A phenylalanine on a strand of the target, a cupin type-2 domain-containing protein, meets two loops of the starting nanobody at a site rich in acidic side chains. Every structure and outcome here reflects how a predictive model sees the interface, and none comes from an experiment.

Target sequence: MVKNLFSAIPAKLEQEAFNSLLEHNAVKIERIVSEGHTSPESGWYDQDLHEWVLIIQGEGHLEFEDGRIEKMKAGDHLNIPARVKHKVCWTDPNQKTIWLAVFYQD

Starting nanobody: QVQLVESGGGLVQAGGSLRLSCAASGFTVYLNAVYWYRQAPGKEREWVAAIIGVRGSLEYADSVKGRFTISRDNAKNTVYLQMNSLKPEDTAVYYCYVNVLDEYWGQGTQVTVSA

The predicted pose of the binder on its target:
């Protein structure tokens, strides 16, 4: 059945919405929807899977532990190797930002 | 098929503690965001806490920060909500929730905090 990444998005988001799209042994695909949110609330994401992330719509900024900030807008994508600490330091509060994340391992 | 079963609710005096469990099947709690919500009589369902899958971050509503702790046991595929310093306003049915292709809710567990 064909599904659409722009559908089933709540009008009001108290926090980021995380929706699983595909789960298999080698790969997980996830939609994330943000609207002015930053994450995690404290500290850093530090995950044991590689993450390839794409912005479908909107704008968001990733901060890395070394101080690098990657500003991403629609069409931009980035690969975050496992154990590379990062966080979402800003998302556009004036629109829904839709991220597509692919988690994979060696 | 996705299933969520809450347990651990009950009656407790104000200032007391309870630990809720959400036993999950049909998906992996390590890989997926799992949320706790609650609904008090006559009120809308409100978000309480979340554990954000692979990323592992813990998120809390302002009303419960410092009192509630969400955690998980990946080997048991179970998410927990430790509720400390309970107040009468914490009285509600507590639900766990996931969105794995579709939304899934547990049946809920009643928590009642007496003055």
């Amino acid at each position: 059945m064909v599904k659409n990444l722009f559908s089933a998005i709540p009008a009001k988001l108290e926090q980021e919405a995380f929706n699983s799209l595909l789960e298999h042994n080698a790969v997980k695909i996830e939609r994330i929807v943000s609207e002015g949110h930053t994450s995690p609330e404290s500290g850093w994401y530090d995950q044991d899977l590689h993450e390839w992330v794409l912005i479908i719509q909107g704008e968001g900024h990733l901060e890395f532990e070394d101080g690098r900030i990657e500003k991403m807008k629609a069409g931009d994508h980035l690969n975050i190797p496992a154990r590379v600490k990062h966080k979402v330091c800003w998302t556009d509060p004036n629109q829904k930002t839709i991220w597509l994340a692919v988690f994979y391992q060696d | 098929q996705v299933q969520l079963v809450e347990s651990g609710g009950g009656l407790v005096q104000a200032g007391g503690s309870l630990r809720l469990s959400c036993a999950a099947s049909g998906f992996t709690v390590y890989l997926n965001a799992v949320y706790w919500y609650r609904q008090a009589p006559g009120k809308e369902r409100e978000w309480v806490a979340a554990i954000i899958g692979v990323r592992g971050s813990l998120e809390y509503a302002d009303s419960v920060k410092g009192r509630f702790t969400i955690s998980r046991d990946n080997a048991k595929n179970t998410v927990y909500l430790q509720m400390n310093s309970l107040k009468p306003e914490d009285t509600a049915v507590y639900y766990c929730y996931v969105n794995v292709l579709d939304e899934y809710w547990g049946q809920g567990t009643q928590v009642t905090v007496s003055a």

Numbering runs sequentially along each chain, without an antibody scheme. Mutations are always in the nanobody, whose binding loops are CDR1, CDR2 and CDR3. Each variant is compared with its parent, the best design so far.

## Variant 1

Problem: V54 in CDR2 touches target Q47, L49 and F103, and V100 in CDR3 touches target S20. What do V54→L and V100→H do?

Solution: Predicted affinity increases greatly, and this becomes the parent. L54 keeps target L49 and F103, while H100 hydrogen-bonds to target E23, which loses its bond to nanobody T28. Fuller hydrophobic packing and a donor for the carboxylate may both contribute.

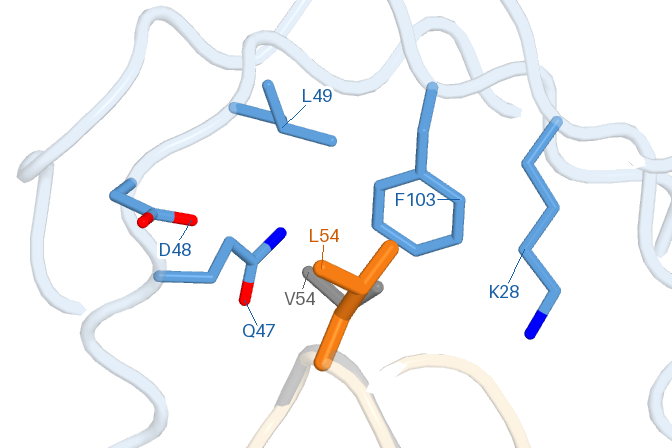
V54→L near target Q47, L49 and F103, with the old side chain gray, the new one orange and target residues blue. Dashes in these pictures mark polar contacts in a single prediction; a bond that most other predictions lack is treated as absent in the text.

## Variant 2

Problem: In CDR2, L54 meets target L49 and F103, while R55 touches target F18, Y45 and F103 and forms salt bridges with E30 and E51. How do L54→F and R55→Y fare?

Solution: The predicted loss is large. F54 adds contact with target Q47 and Y55 hydrogen-bonds to target E51, but both salt bridges vanish. A neutral ring probably suits these acids less than arginine does.

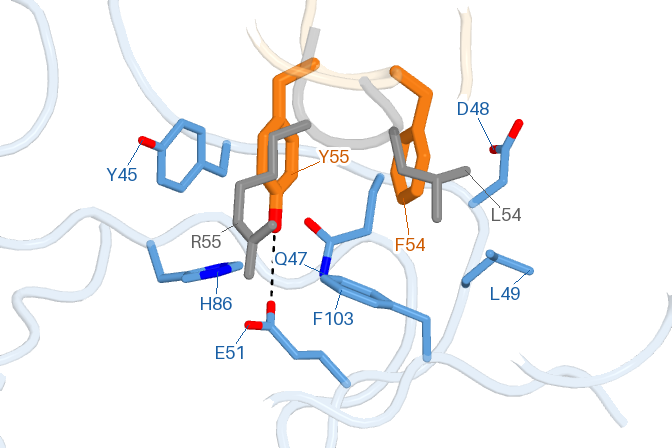
R55→Y and L54→F among target Y45, Q47, L49, E51 and F103.

## Variant 3

Problem: In CDR2, I52 touches target F18, S57 touches target Y45, and E59 bonds to the backbone of target E41 despite their like charges. What follows from I52→L, S57→A and E59→N?

Solution: This is a better predicted binder and the new parent. All three new residues reach target P40, and the contacts with F18 and Y45 persist. Covering the proline and removing a repulsion are both plausible benefits.

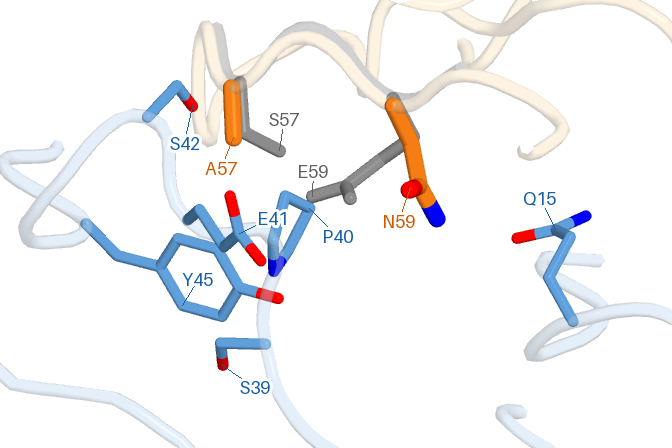
E59→N and S57→A beside target P40, E41 and Y45.

## Variant 4

Problem: N32 in CDR1 hydrogen-bonds to target E23, and A57 touches target P40 and Y45. L101 in CDR3 lies against target L21 and L22 while its backbone bonds to target K3 and S20. What about N32→F, A57→V and L101→G?

Solution: The set is predicted to be severely damaging, and no reliable binding arrangement emerges. Phenylalanine cannot replace asparagine's hydrogen bond, and glycine may loosen CDR3.

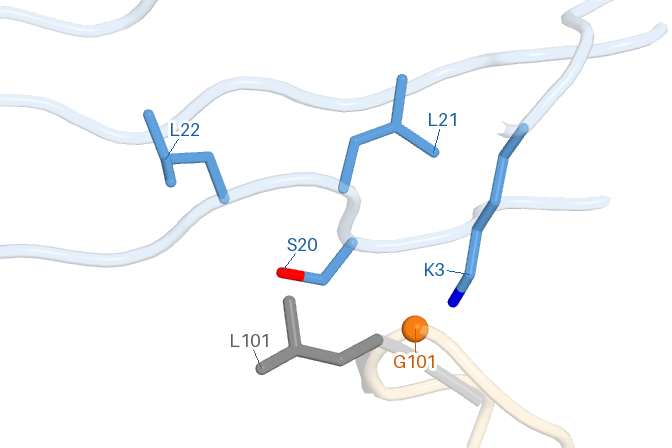
L101→G, drawn on the parent's pose, near target K3, S20, L21 and L22.

## Variant 5

Problem: N32 bonds to target E23, R55 pairs with target E30 and E51, and L101 covers target L21 and L22. What happens with N32→S, R55→E and L101→A?

Solution: Predicted affinity decreases sharply, leaving the nanobody's placement uncertain. A glutamate facing two acids is a likely cause, though the two shortened side chains could also matter.

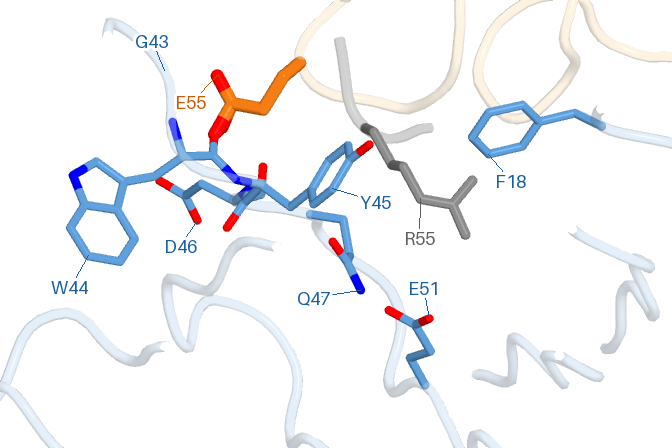
R55→E with target F18, Y45, Q47 and E51.

## Variant 6

Problem: L52 rests on target F18 and P40, and L54 on target L49 and F103. What is the effect of L52→I and L54→V?

Solution: Restoring these starting residues makes a poorer predicted binder. I52 loses target P40, and V54 loses target F103. Leucine, which branches farther from the backbone, appears to span these surfaces better.

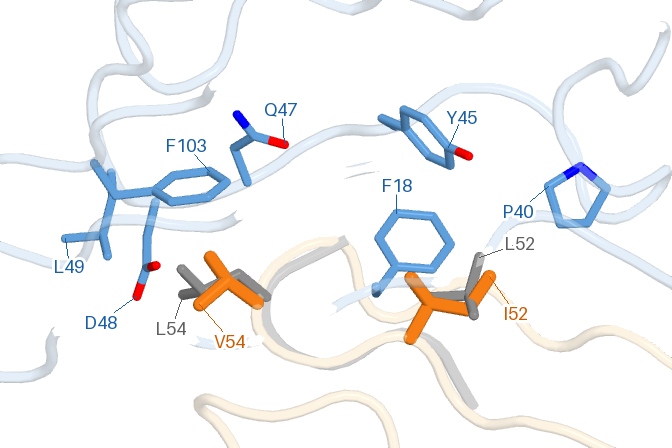
L54→V and L52→I near target F18, P40, L49 and F103.

## Variant 7

Problem: Y30 in CDR1 touches and hydrogen-bonds to target D48, and L101 contacts target L21 and L22. How do Y30→K and L101→Y compare?

Solution: The pair is predicted to be tolerated, with little change, and the parent stays. K30 finds no lasting partner, while Y101 keeps leucine's contacts and adds a bond to the backbone of target E23. Either the bond to target D48 matters little or the effects cancel.

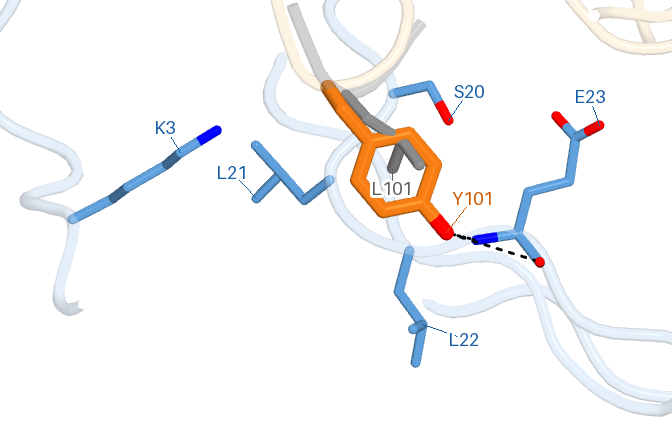
L101→Y alongside target S20, L21, L22 and E23.

## Variant 8

Problem: R55 forms salt bridges with target E30 and E51, and L101 sits against target L21 and L22. What comes of R55→Y and L101→F?

Solution: Predicted affinity is lower. F101 preserves the backbone bonds, and Y55 nestles among target F18, I32, Y45, Q47 and F103 while hydrogen-bonding to E51. Broader packing apparently fails to repay the missing charge.

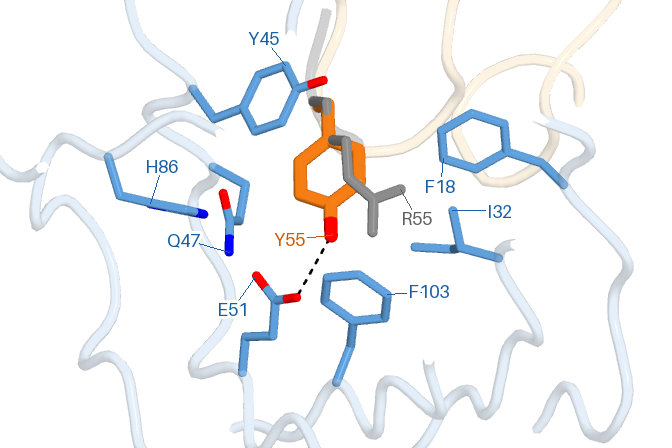
R55→Y amid target F18, I32, Y45, E51 and F103.

## Variant 9

Problem: In CDR1, Y30 bonds to target D48 and A33 touches target F18, while H100 in CDR3 meets target E23. Where do Y30→M, A33→D and H100→I lead?

Solution: They bring a large predicted loss, with no dependable model of the complex. Aspartate may be costly to bury against a phenyl ring, and the other mutations remove polar partners for target acids.

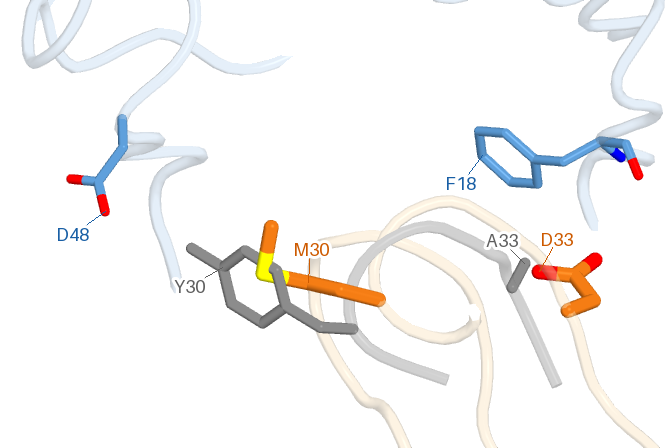
A33→D and Y30→M with target F18 and D48.

## Variant 10

Problem: In CDR1, L31 touches target E23 and bonds through its backbone to target K28. Y35 touches target Q15 and bonds to the backbone of target F18. What do L31→M and Y35→E change?

Solution: The pair is predicted to be advantageous and is carried forward. M31 adds packing against target K28, and E35 hydrogen-bonds to target Q15. Either may explain the gain, which comes despite losing the tyrosine's bond and the salt bridge from R55 to target E51.

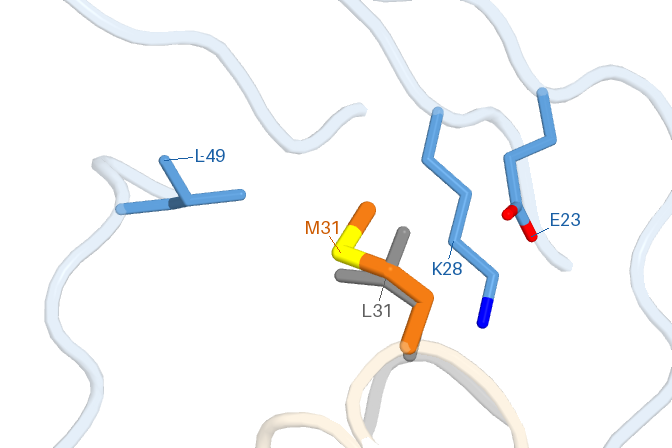
L31→M beside target E23, K28 and L49.

## Variant 11

Problem: Y30 bonds to target D48, while N99 in CDR3 touches target N19 and pairs backbone to backbone with target S20. How do Y30→P and N99→G fare?

Solution: This is a far poorer predicted binder, without a settled pose. Proline restricts a backbone and glycine frees it, so either could disturb its loop's shape.

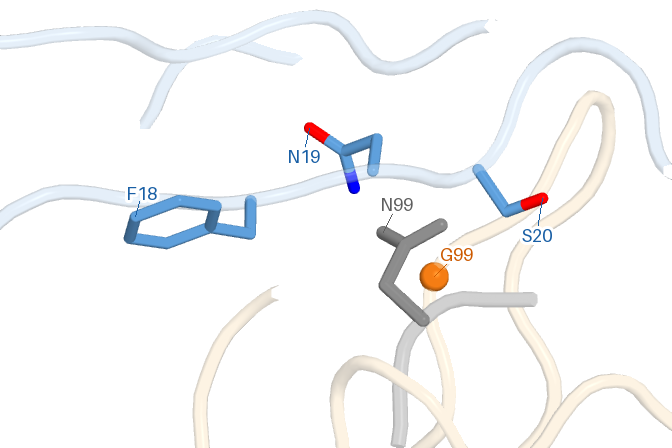
N99→G near target F18, N19 and S20.

## Variant 12

Problem: In CDR2, L52 spans target F18 and P40, and the backbone of L58 bonds to target S42. What results from L52→V and L58→S?

Solution: Predicted affinity is much lower. V52 keeps only target F18, and S58 merely grazes target E41, losing the backbone bond. Nanobody N59 also leaves target P40, suggesting that CDR2 shifts.

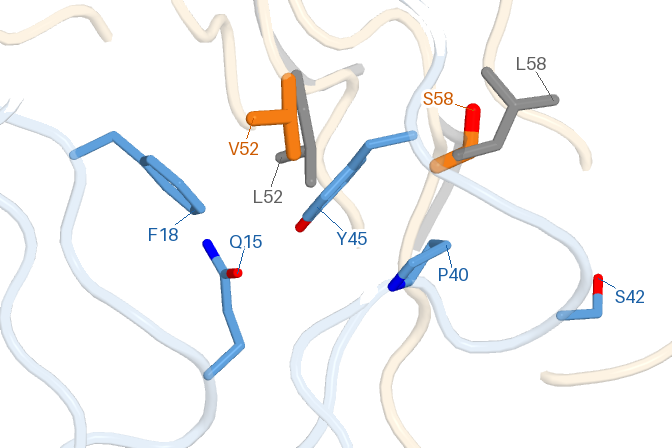
L52→V and L58→S with target F18, P40 and S42.

## Variant 13

Problem: L52 contacts target F18 and P40, while R55 lies on target F18 and Y45 and pairs with E30. What about L52→Y and R55→K?

Solution: A large predicted loss follows. Y52 retains both contacts, and K55 trades target E30 for a salt bridge with E51, also bonding to Q47 and H86. Positive charge alone may be insufficient, or the tyrosine may be too bulky.

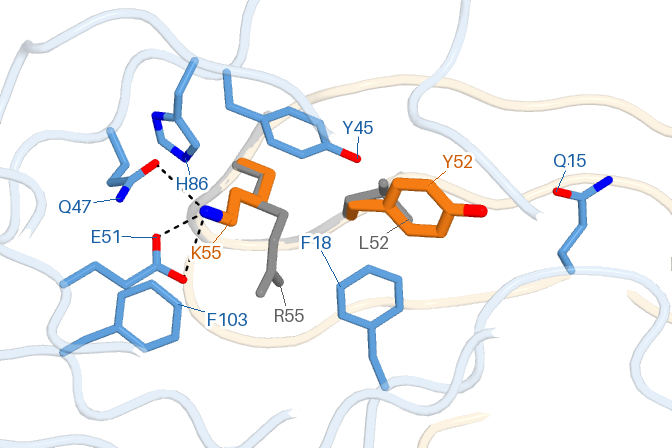
R55→K and L52→Y among target F18, Y45, Q47, E51 and H86.

## Variant 14

Problem: N99 touches target N19, L101 touches target L21 and L22, and both pair with the backbone of target S20. What do N99→V and L101→F do?

Solution: Predicted affinity decreases steeply. Side-chain contacts survive, but the backbone bonds to target S20 and K3 disappear. Since F101 keeps its bonds in variant 8, valine is the likelier cause.

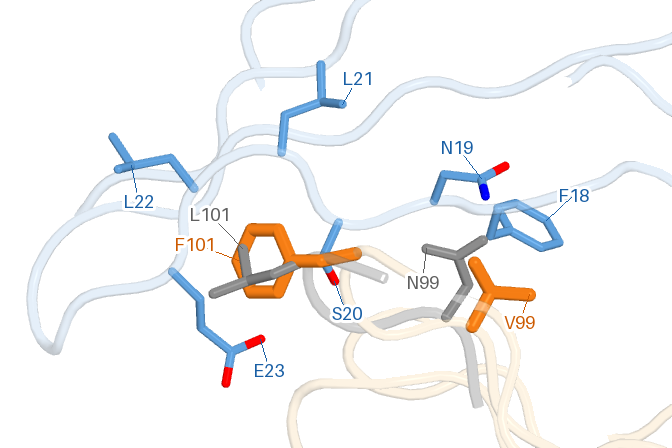
L101→F and N99→V along target N19, S20, L21 and L22.

## Variant 15

Problem: A33 meets target F18, and H100 hydrogen-bonds to target E23. How does the design respond to A33→Y and H100→Y?

Solution: It becomes a poorer predicted binder. Both tyrosines keep the same neighbors, but position 100 loses its hydrogen bond. That loss, or crowding at position 33, could be responsible.

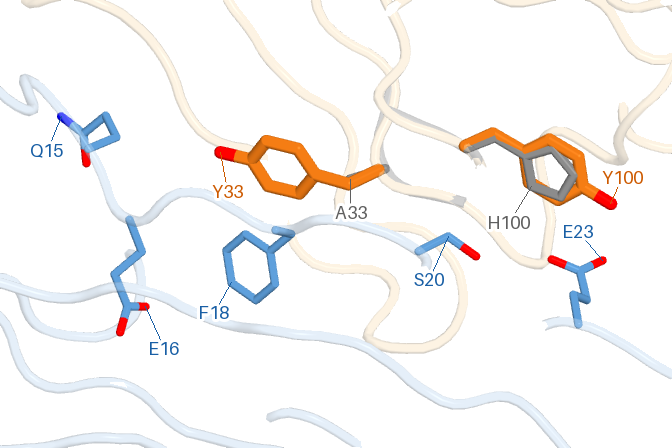
A33→Y and H100→Y near target F18, S20 and E23.

## Variant 16

Problem: L52 covers target F18 and P40, and R55 forms a salt bridge with target E30. What follows from L52→I and R55→E?

Solution: The pair is predicted to be highly damaging. E55 sits close to target E30 and E51, where repulsion is likely, and I52 again misses target P40.

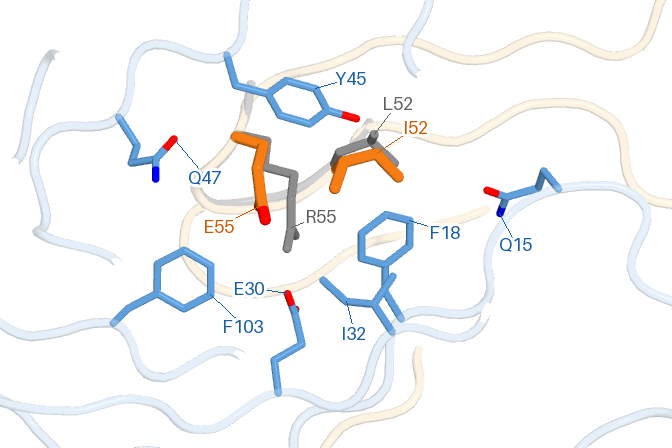
R55→E and L52→I with target F18, E30 and Y45.

## Variant 17

Problem: N32 bonds to target E23, A33 touches target F18, and the L58 backbone bonds to target S42. What happens with N32→K, A33→Q and L58→F?

Solution: Predicted affinity is far lower. K32 gains a salt bridge with target E23, and Q33 and F58 keep their partners. However, nanobody W47 and N99 lose backbone bonds to target E14 and S20, respectively, so the larger side chains may unseat the nanobody.

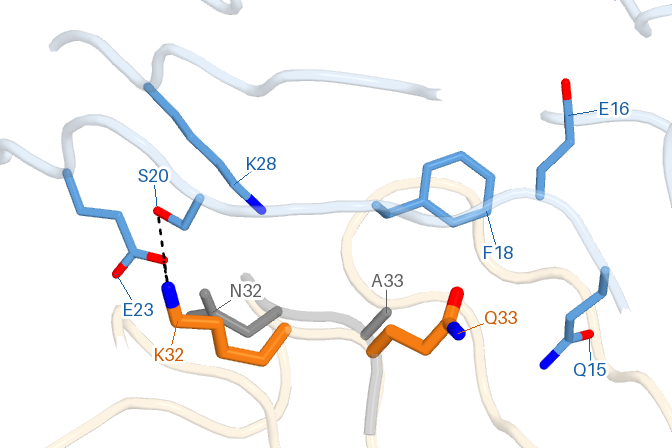
N32→K and A33→Q beside target F18, S20 and E23.

## Variant 18

Problem: Y30 hydrogen-bonds to target D48, and N32 to target E23. What is the effect of Y30→D and N32→T?

Solution: The result is a predicted loss. T32 keeps the bond, but D30 has no stable contact, and nanobody M31 and A33 lose packing against target E23 and F18, respectively. An extra acid near target D48, or threonine's branching, may displace CDR1.

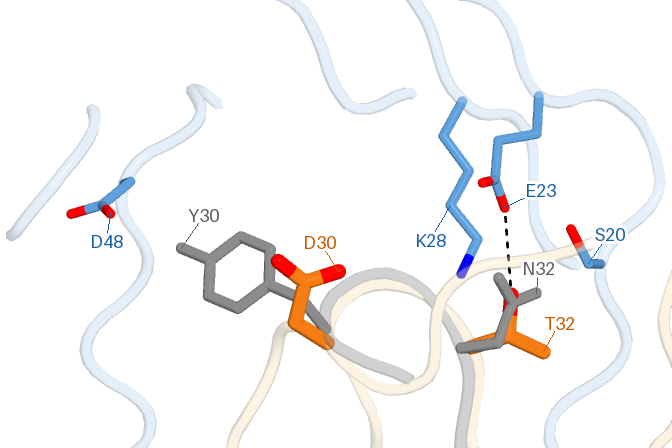
N32→T and Y30→D near target E23, K28 and D48.

## The resulting design

Variant 10 is the best overall, with far higher predicted affinity than the start. It carries L31→M, Y35→E, I52→L, V54→L, S57→A, E59→N and V100→H.

Final nanobody: QVQLVESGGGLVQAGGSLRLSCAASGFTVYMNAVEWYRQAPGKEREWVAAILGLRGALNYADSVKGRFTISRDNAKNTVYLQMNSLKPEDTAVYYCYVNHLDEYWGQGTQVTVSA

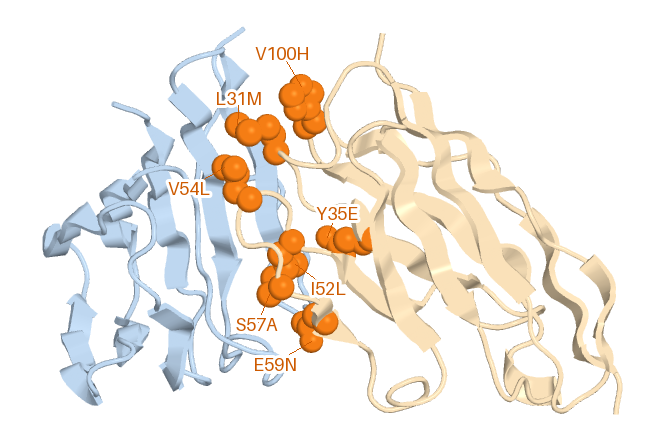
The final complex, with the target pale blue, the nanobody pale orange and side chains that differ from the start as orange spheres.

Because the mutations come in groups, preferences at single positions are inferences. In CDR2, the predictions favor leucine at 52 to span target F18 and P40, leucine at 54 for target L49 and F103, and arginine at 55 to lie on the target's aromatic rings while reaching E30. Small A57 and neutral N59 suit the surface around target P40.

In CDR1, they favor methionine at 31 against target K28, asparagine at 32 for target E23, a small residue at 33 over target F18, and glutamate at 35 for target Q15. In CDR3, they favor histidine at 100 as another partner for target E23, flanked by N99 and a leucine or tyrosine at 101 that preserve backbone pairing with target S20.

The predictions argue against replacing the arginine, especially with an acid, against added bulk or charge at 32 and 33, and against glycine, proline or other changes likely to disturb the loops and their backbone bonds.